User: The target is a methyltransferase domain-containing protein from a Candidatus Rokubacteria bacterium.

Target sequence: MIGGEIQSVYFPGGDWAPAQREYWARALAPARGLPRRPRVLLVGLGGGTQIHLLRRAIERARITVVEHDPLVIRIAQDWFGLAAQDGLEILCADAAAAVRRLRLGRHRFDFIMDDISYAAPPADAIGLARGLARLLAPRGTIVLNQHQRPAAQAVAEAVTDLLPSVRLERVGRSVENVLVVARRWAR

Starting minibinder: MYTLFIYATPDGARVLALTDEPLASDADLRAEAAAILRQAHDRLGLPRTNGIVTLLDQDSGERRTIRIR

Folding the sequences together gives this model.
């Protein structure tokens, strides 16, 4: 059985309605209610579908993306419309290393999307989740994508001491996604 | 090792897909490309037209282009 899966889409003609029903858009639903110029961190680039969806919803979003594979970055830029965009920064780095550098620089984000840890060993996924939680701005929201409920539960448990509001949300396609959605409350 | 598939429609829509397995024959590559196009049509409503699939071998950097009808 051939098992290739579509990872990303790009619609240069501007009709993104087909993507709005897919995982990429559903995972971004918790980003509703962000300020006009939010800082957004995406961990994992793919072909950049979520960047396009975010920019269509929040034109002035300031987006930082972490992607370790320079080939993936080149494909997104050359084929998926991500070259020369204002308010977009792509960091070619390992996710754990990027998180450490962002913490040292005292960067904070209004919205964080983790789309890589579902493929990592559990300890690495938990470590990344905790590092990302510490990068949240007051009232910030984080979404951590998992594929299996036990993994999502472990990640959720790992961040409950840092983030007071944590829930699981199922979003389904050919492959089930279980999202960990967590928020930092302002004082 | 992954093979990356970039499907492009005549109107410029793009799809990125990948496979976990090396595909050894032209028939396997064409079958995988056809499956990706079918998925793009069924999920995203992209037209079944003369699409172009570019295959990128992640390790070698080799490129191949397949026209699918």
């Amino acid at each position: 059985m051939i098992g290739g899966e579509i990872q990303s889409v790009y619609f240069p003609g501007g009709d993104w309605a087909p993507a709005q029903r897919e995982y990429w858009a559903r995972a971004l639903a918790p980003a509703r209610g962000l300020p006009r110029r939010p800082r957004v961190l995406l961990v994992g680039l793919g072909g950049g579908t979520q960047i396009h969806l975010l920019r269509r919803a929040i034109e002035r979003a300031r987006i930082t993306v972490v992607e370790h594979d320079p080939l993936v970055i080149r494909i997104a830029q050359d084929w998926f419309g991500l070259a020369a965009q204002d308010g977009l920064e792509i960091l070619c780095a390992d996710a754990a290393a990027a998180v450490r550098r962002l913490r040292l620089g005292r960067h904070r984000f209004d919205f964080i999307m983790d789309d890589i840890s579902y493929a990592a060993p559990p300890a690495d996924a938990i470590g990344l989740a905790r590092g990302l939680a510490r990068l949240l701005a007051p009232r910030g929201t984080i979404v951590l994508n998992q594929h299996q409920r036990p993994a999502a539960q472990a990640v959720a448990e790992a961040v409950t001491d840092l983030l007071p509001s944590v829930r699981l949300e199922r979003v389904g396609r050919s492959v089930e996604n279980v999202l960990v959605v967590a928020r930092r409350w302002a004082r | 090792m992954y093979t990356l598939f970039i499907y492009a429609t005549p109107d410029g829509a793009r799809v990125l897909a990948l496979t976990d397995e090396p595909l050894a024959s032209d028939a396997d590559l064409r079958a995988e490309a056809a499956a990706i196009l079918r998925q793009a049509h069924d999920r995203l409503g992209l037209p079944r037209t003369n699409g172009i699939v570019t295959l990128l071998d992640q390790d070698s950097g080799e490129r191949r282009t397949i026209r699918i009808r």

All structures here are computed, so every effect on binding is a prediction rather than a measurement.

For the first step, is a gain, loss or no change predicted from L16T in the binder?

Model: A predicted loss. Leu16, on the binder's second strand, pairs its backbone with target Gln7 and Ser8 and rests against Phe80. Threonine keeps these contacts and adds hydrogen bonds to Ser8, but binder Leu4, Ile6 and Gln58 lose contacts elsewhere. A small polar side chain probably fills this spot less well.

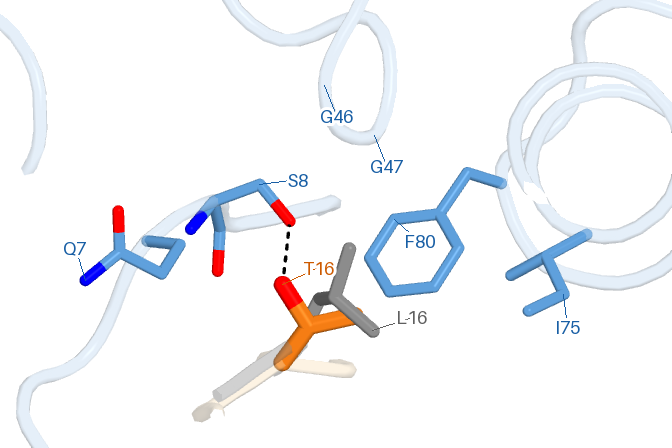
L16T near target Gln7, Ser8 and Phe80, with the old side chain gray, the new one orange and target residues blue. Throughout, dashed lines are the polar contacts of just the one model drawn; some don't hold up in repeat predictions, and the text doesn't count them.

User: How would you characterise the modelled impact of Q39Y on the bound state?

Model: It is predicted to be destabilised. From the binder's helix, Gln39 hydrogen-bonds to the backbone of target Gly4 and Ile6. Tyrosine still touches that isoleucine but makes neither bond, suggesting that an amide suits this exposed backbone better than a ring.

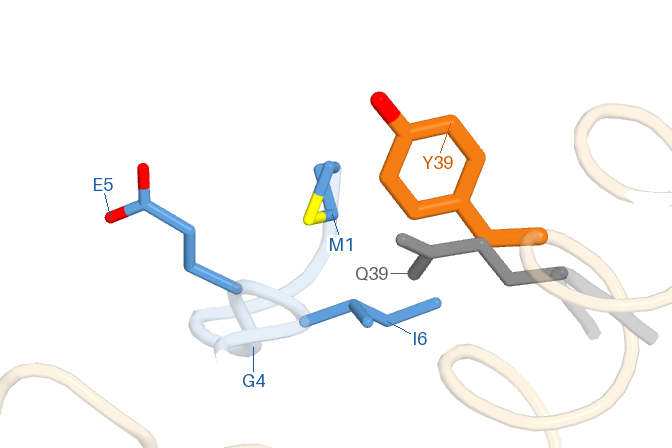
Q39Y beside target Gly4, Glu5 and Ile6.

User: Classify the expected effect of L18H on binding as increased, decreased or unchanged.

Model: Essentially unchanged in the prediction, so the starting design remains the incumbent. On the binder's second strand, histidine gives up leucine's contact with target Gln7 but keeps the backbone bond to Glu5, which may be what matters here.

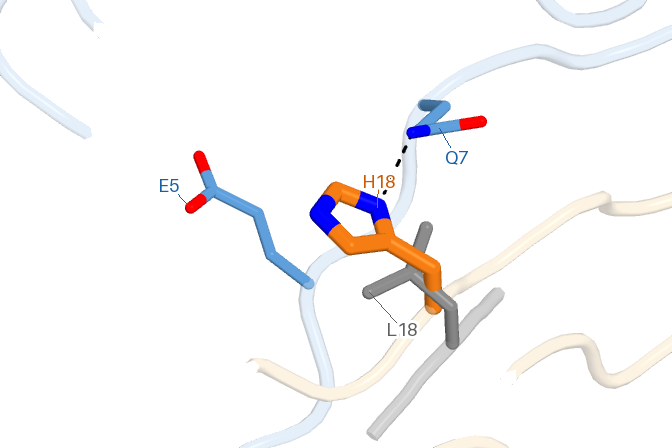
L18H with target Glu5 and Gln7.

User: Gain, loss or no change from L44G?

Model: A large predicted loss. Leu44, in the binder's helix, nestles against target Val9, Pro18 and Glu22. With glycine, the binder cannot be placed reliably, so its new contacts are unknown. Removing the side chain plausibly empties a hydrophobic patch, and glycine may also loosen the helix.

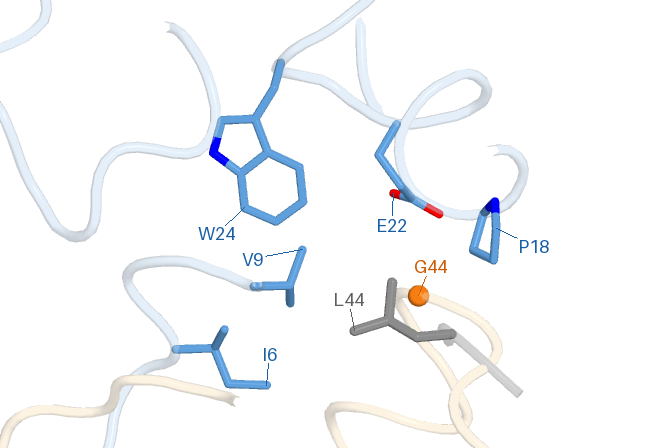
L44G among target Val9, Pro18 and Glu22.

User: What does A8E do to the bound state?

Model: The modelled complex is stabilised, and this design becomes the incumbent. Ala8, on the binder's first strand, has no consistent contact, whereas glutamate reaches target Trp79. Binder Leu16 also picks up target Gln7. No salt bridge appears, so the benefit may come from length rather than charge.

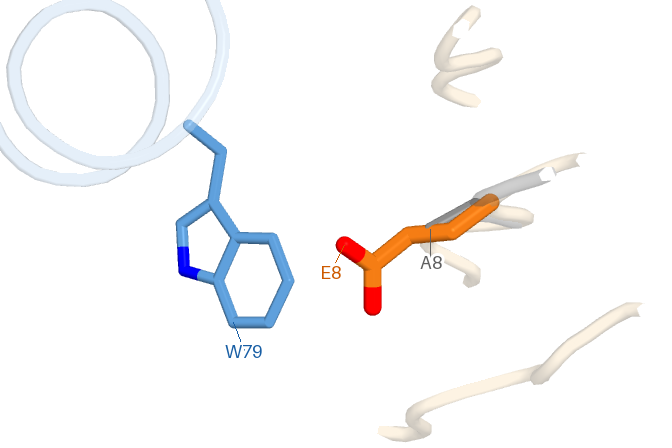
A8E next to target Trp79.

User: Is binding expected to be increased, decreased or unchanged by I6V?

Model: Decreased, by prediction. Binder Ile6, on the first strand, lies against target Trp79 and Phe80. Valine touches both too, so the contacts alone don't explain the drop. Being one carbon smaller, it may fit the rings less snugly.

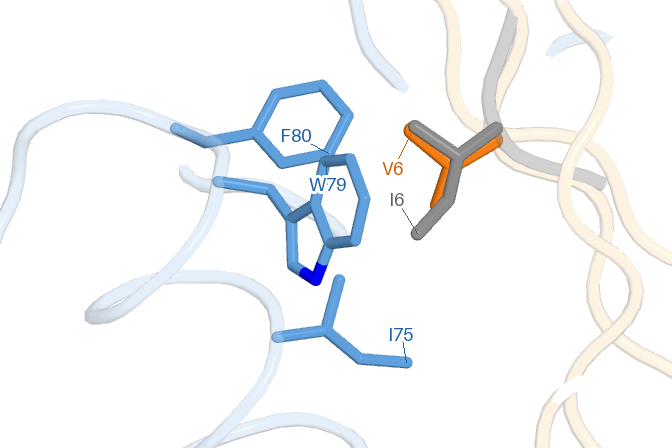
I6V facing target Ile75, Trp79 and Phe80.

User: Gain, loss or no change from R14Y/I36H?

Model: A computed loss. Arg14, on the binder's second strand, pairs with target Tyr10, lies along Tyr10, Trp79 and Phe80, and hydrogen-bonds to the Trp79 backbone. Tyrosine adds target Pro12 but drops that last bond. In the binder's helix, His36 meets target Gly4, which isoleucine only grazes. The missing bond may matter, but the substitutions cannot be separated.

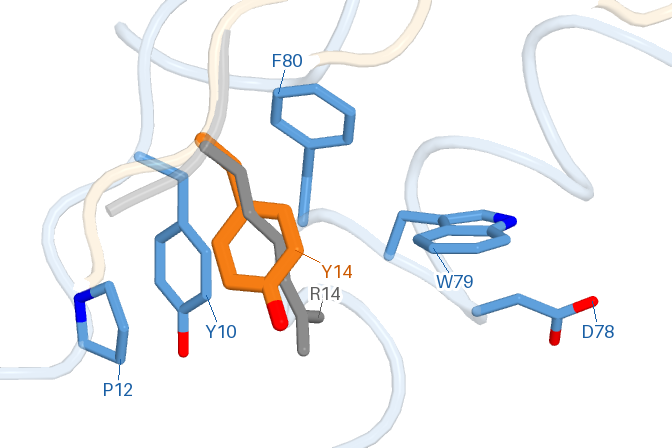
R14Y with target Tyr10, Pro12, Trp79 and Phe80.

User: How does the bound state respond to I6A?

Model: It is strongly destabilised in the prediction. Alanine at binder position 6 loses target Phe80 and only brushes Trp79. Isoleucine, valine and alanine do progressively worse, suggesting that this aromatic patch needs hydrophobic bulk.

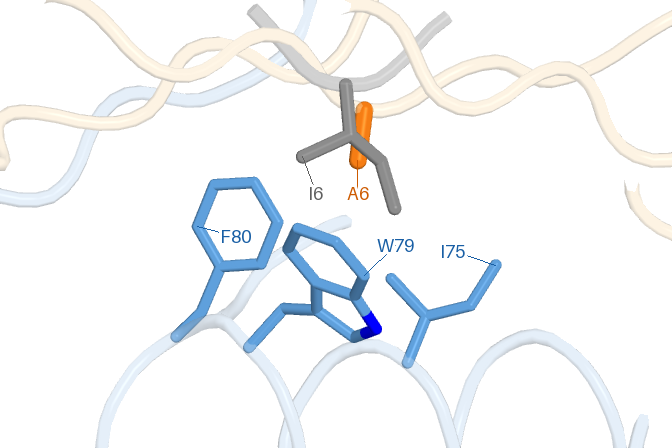
I6A opposite target Ile75, Trp79 and Phe80.

User: Classify R14H/D28F: increased, decreased or unchanged binding?

Model: Predicted binding is decreased. Binder His14 keeps the pairing with target Tyr10 and the aromatic contacts but, like tyrosine, lacks arginine's bond to the Trp79 backbone. Position 28, in the binder's helix, makes no lasting contact as either residue. That again points toward arginine's long, hydrogen-donating side chain, though Phe28 could contribute.

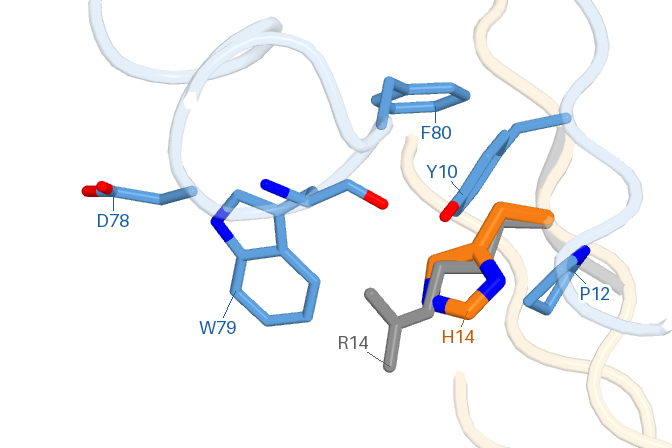
R14H with target Tyr10, Trp79 and Phe80.

User: Gain, loss or no change from A13Y?

Model: A loss is predicted. Alanine and tyrosine, on the binder's second strand, both touch target Phe11, and binder Leu46 gains contacts with target Phe11 and Pro18. These contacts don't account for the result, although the large ring may be awkward to accommodate.

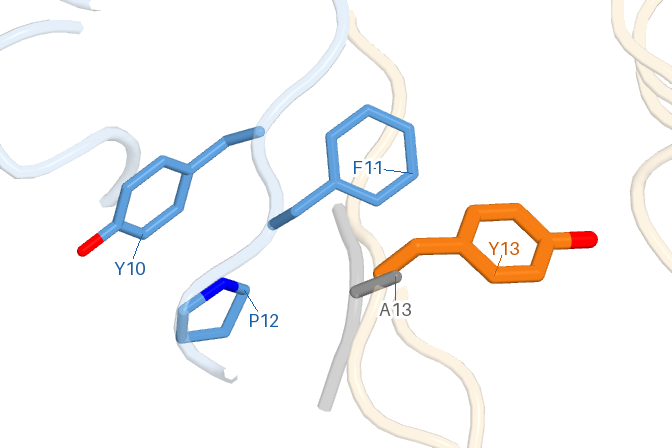
A13Y beside target Tyr10, Phe11 and Pro12.

User: How would you characterise the impact of L4F on the bound state?

Model: It is predicted to be stabilised, making this the incumbent, with Glu8 retained. Leu4, on the binder's first strand, contacts Leu71 and Ile75 of a target helix, and phenylalanine also reaches Val72. Binder Leu16 gains target Ile75 and Leu56 gains Trp79, while binder Tyr2 loses its bond to target Asp69. The broader ring probably covers this hydrophobic face more fully.

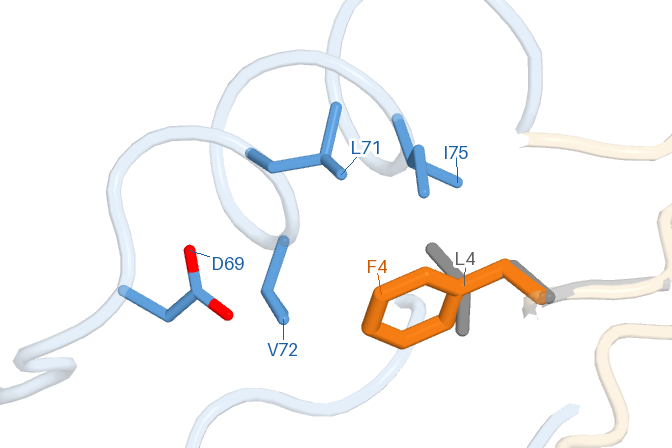
L4F against target Leu71, Val72 and Ile75.

User: Does V15L leave binding increased, decreased or unchanged?

Model: Decreased, in the model. Both side chains, on the binder's second strand, touch target Ile6, so the contacts offer no explanation. Valine's branching near the backbone generally favors strands, which may be relevant.

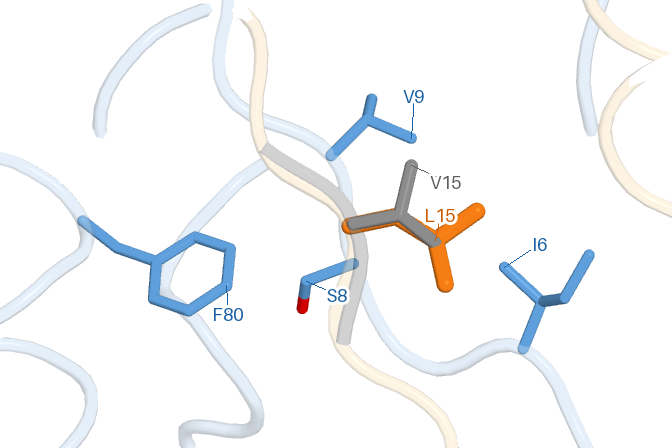
V15L near target Ile6, Ser8 and Val9.

User: Gain, loss or no change from L16M?

Model: No real change is predicted, and the incumbent stays. Methionine keeps binder Leu16's backbone pairing and its contacts with target Ser8, Ile75 and Phe80, and adds Gly46, while binder Leu18 loses its bond to target Glu5. Given threonine's result, position 16 seems to want a sizeable nonpolar side chain.

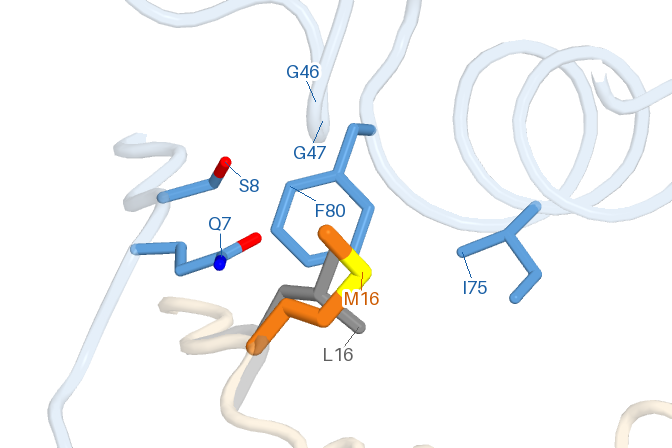
L16M among target Ser8, Gly46, Ile75 and Phe80.

User: What happens to the bound state with E21G/Q58L?

Model: The modelled complex is destabilised. Both positions lie in binder loops. Gly21 loses glutamate's contact with target Met1, and Leu58 trades glutamine's hydrogen bond to target Asp69 for contact with Leu71. Either the lost bond or a more flexible loop could be responsible.

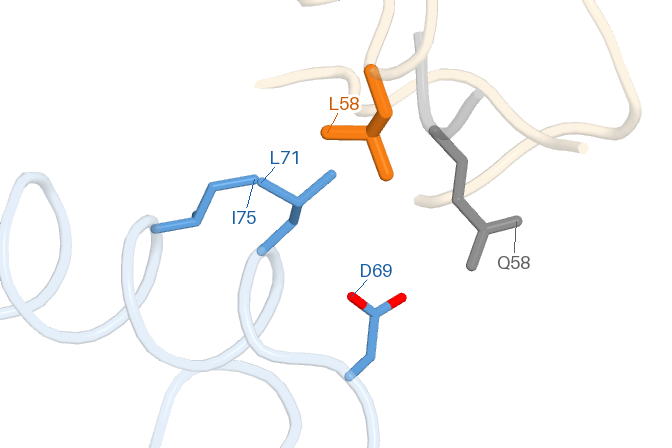
Q58L with target Asp69, Leu71 and Ile75.

User: Classify the effect of E32S on binding.

Model: About unchanged, as computed, so it is not adopted. Glu32, in the binder's helix, touches target Gly3 and hydrogen-bonds to the Gly4 backbone, whereas serine merely skims target Ile2. Glutamate's hold on this terminal loop appears dispensable.

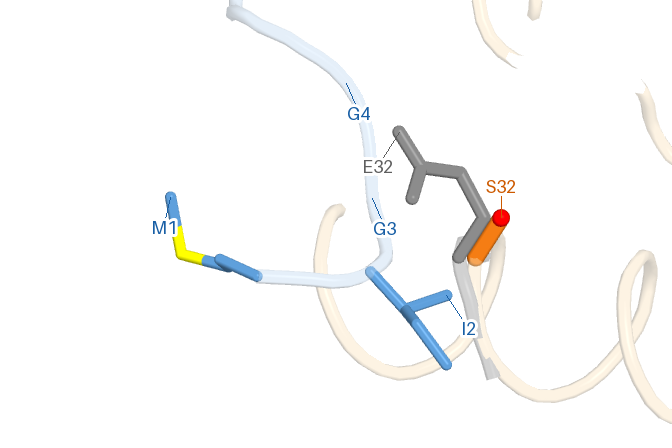
E32S near target Ile2, Gly3 and Gly4.

User: Gain, loss or no change from Q39M/A40E?

Model: A large predicted loss. In the binder's helix, Met39 loses glutamine's bond to the target Gly4 backbone and its contact with target Ile6. Glu40 presses against that isoleucine, which alanine only grazes. Losing the amide echoes Q39Y, and a charge against a hydrophobic residue may add a cost, but their shares are unknown.

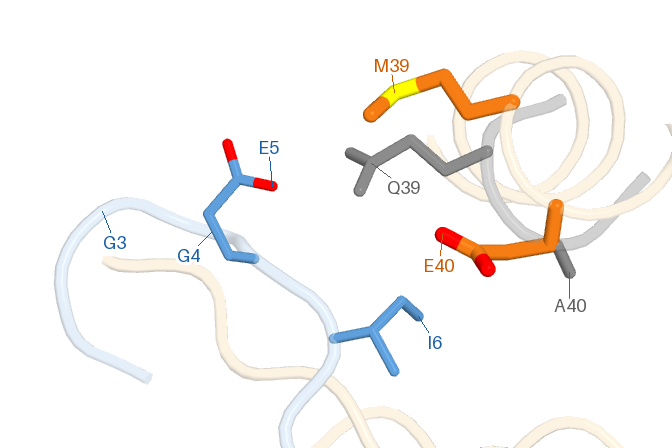
Q39M/A40E alongside target Gly4, Glu5 and Ile6.

User: How would you characterise the bound state after L55T/L56I?

Model: Stabilised, according to the prediction, and both substitutions join the incumbent. On the binder's third strand, position 55 has no persistent target contact before or after. Ile56 keeps leucine's contacts with target Ile75 and Trp79 and adds Leu71. Binder Leu18 also shifts its backbone bond from target Glu5 to Gly4. Better coverage of the target helix may help, as may two strand-favoring residues, but neither substitution is tested alone.

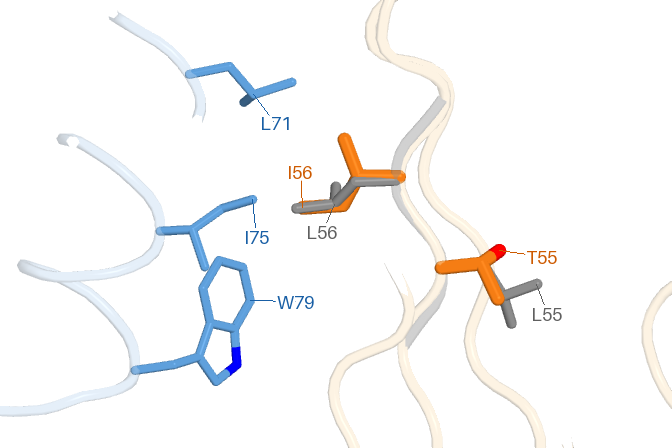
L55T/L56I by target Leu71, Ile75 and Trp79.

User: Is binding increased, decreased or unchanged with R43Q?

Model: Predicted binding is roughly unchanged, so the incumbent stands. Arg43, in the binder's helix, forms a salt bridge with target Glu22 and touches Ser174. Glutamine hydrogen-bonds to Glu22 instead, suggesting that a neutral polar partner suffices. Binder Gln39 also loses its bonds to the target backbone, so those bonds may not fully explain the earlier results there.

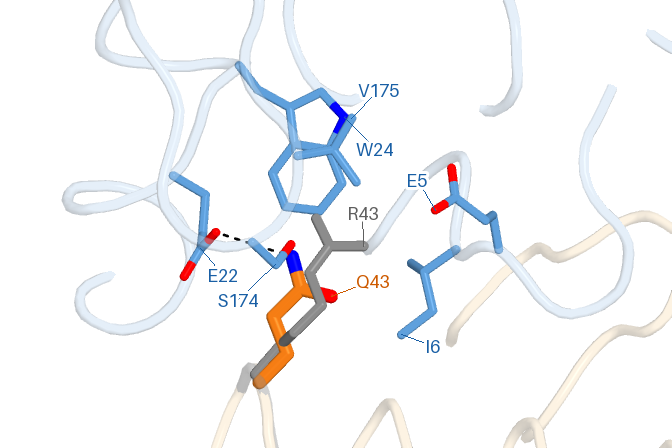
R43Q with target Glu22 and Ser174.

User: Which design comes out best overall?

Model: The one carrying L4F/A8E/L55T/L56I, which is predicted to bind far better than the start, with a confidently modelled interface.

Final sequence: MYTFFIYETPDGARVLALTDEPLASDADLRAEAAAILRQAHDRLGLPRTNGIVTTIDQDSGERRTIRIR

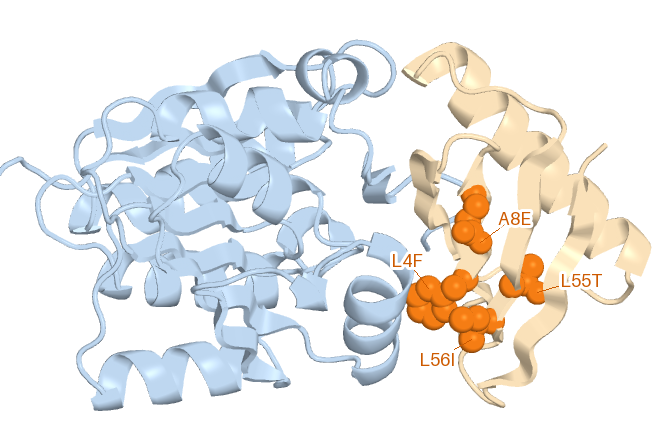
The final complex, with the target pale blue, the binder pale orange and side chains that differ from the start as orange spheres.

User: What does this target want from a binder?

Model: The predictions favor a binder strand that pairs with the target backbone through positions 14, 16 and 18, alongside hydrophobic cover for target Leu71, Val72, Ile75, Trp79 and Phe80. That cover comes from phenylalanine at binder position 4, isoleucine at 6, leucine or methionine at 16, and isoleucine at 56, introduced together with Thr55. Binder Leu44 fills a separate patch by target Pro18.

Around these, the predictions favor binder Gln39 beside the target's N-terminal backbone and, less certainly, Arg14 reaching the target Trp79 backbone and Gln58 facing target Asp69. Binder Glu8 is favored too, although its contact with target Trp79 does not persist in the final model. Binder positions 18, 32 and 43 tolerate the substitutions tried.

The models argue against shrinking binder Ile6 or Leu44, putting threonine at 16, replacing Gln39 with tyrosine, or enlarging Ala13 or Val15, even where a substitution keeps or adds contacts.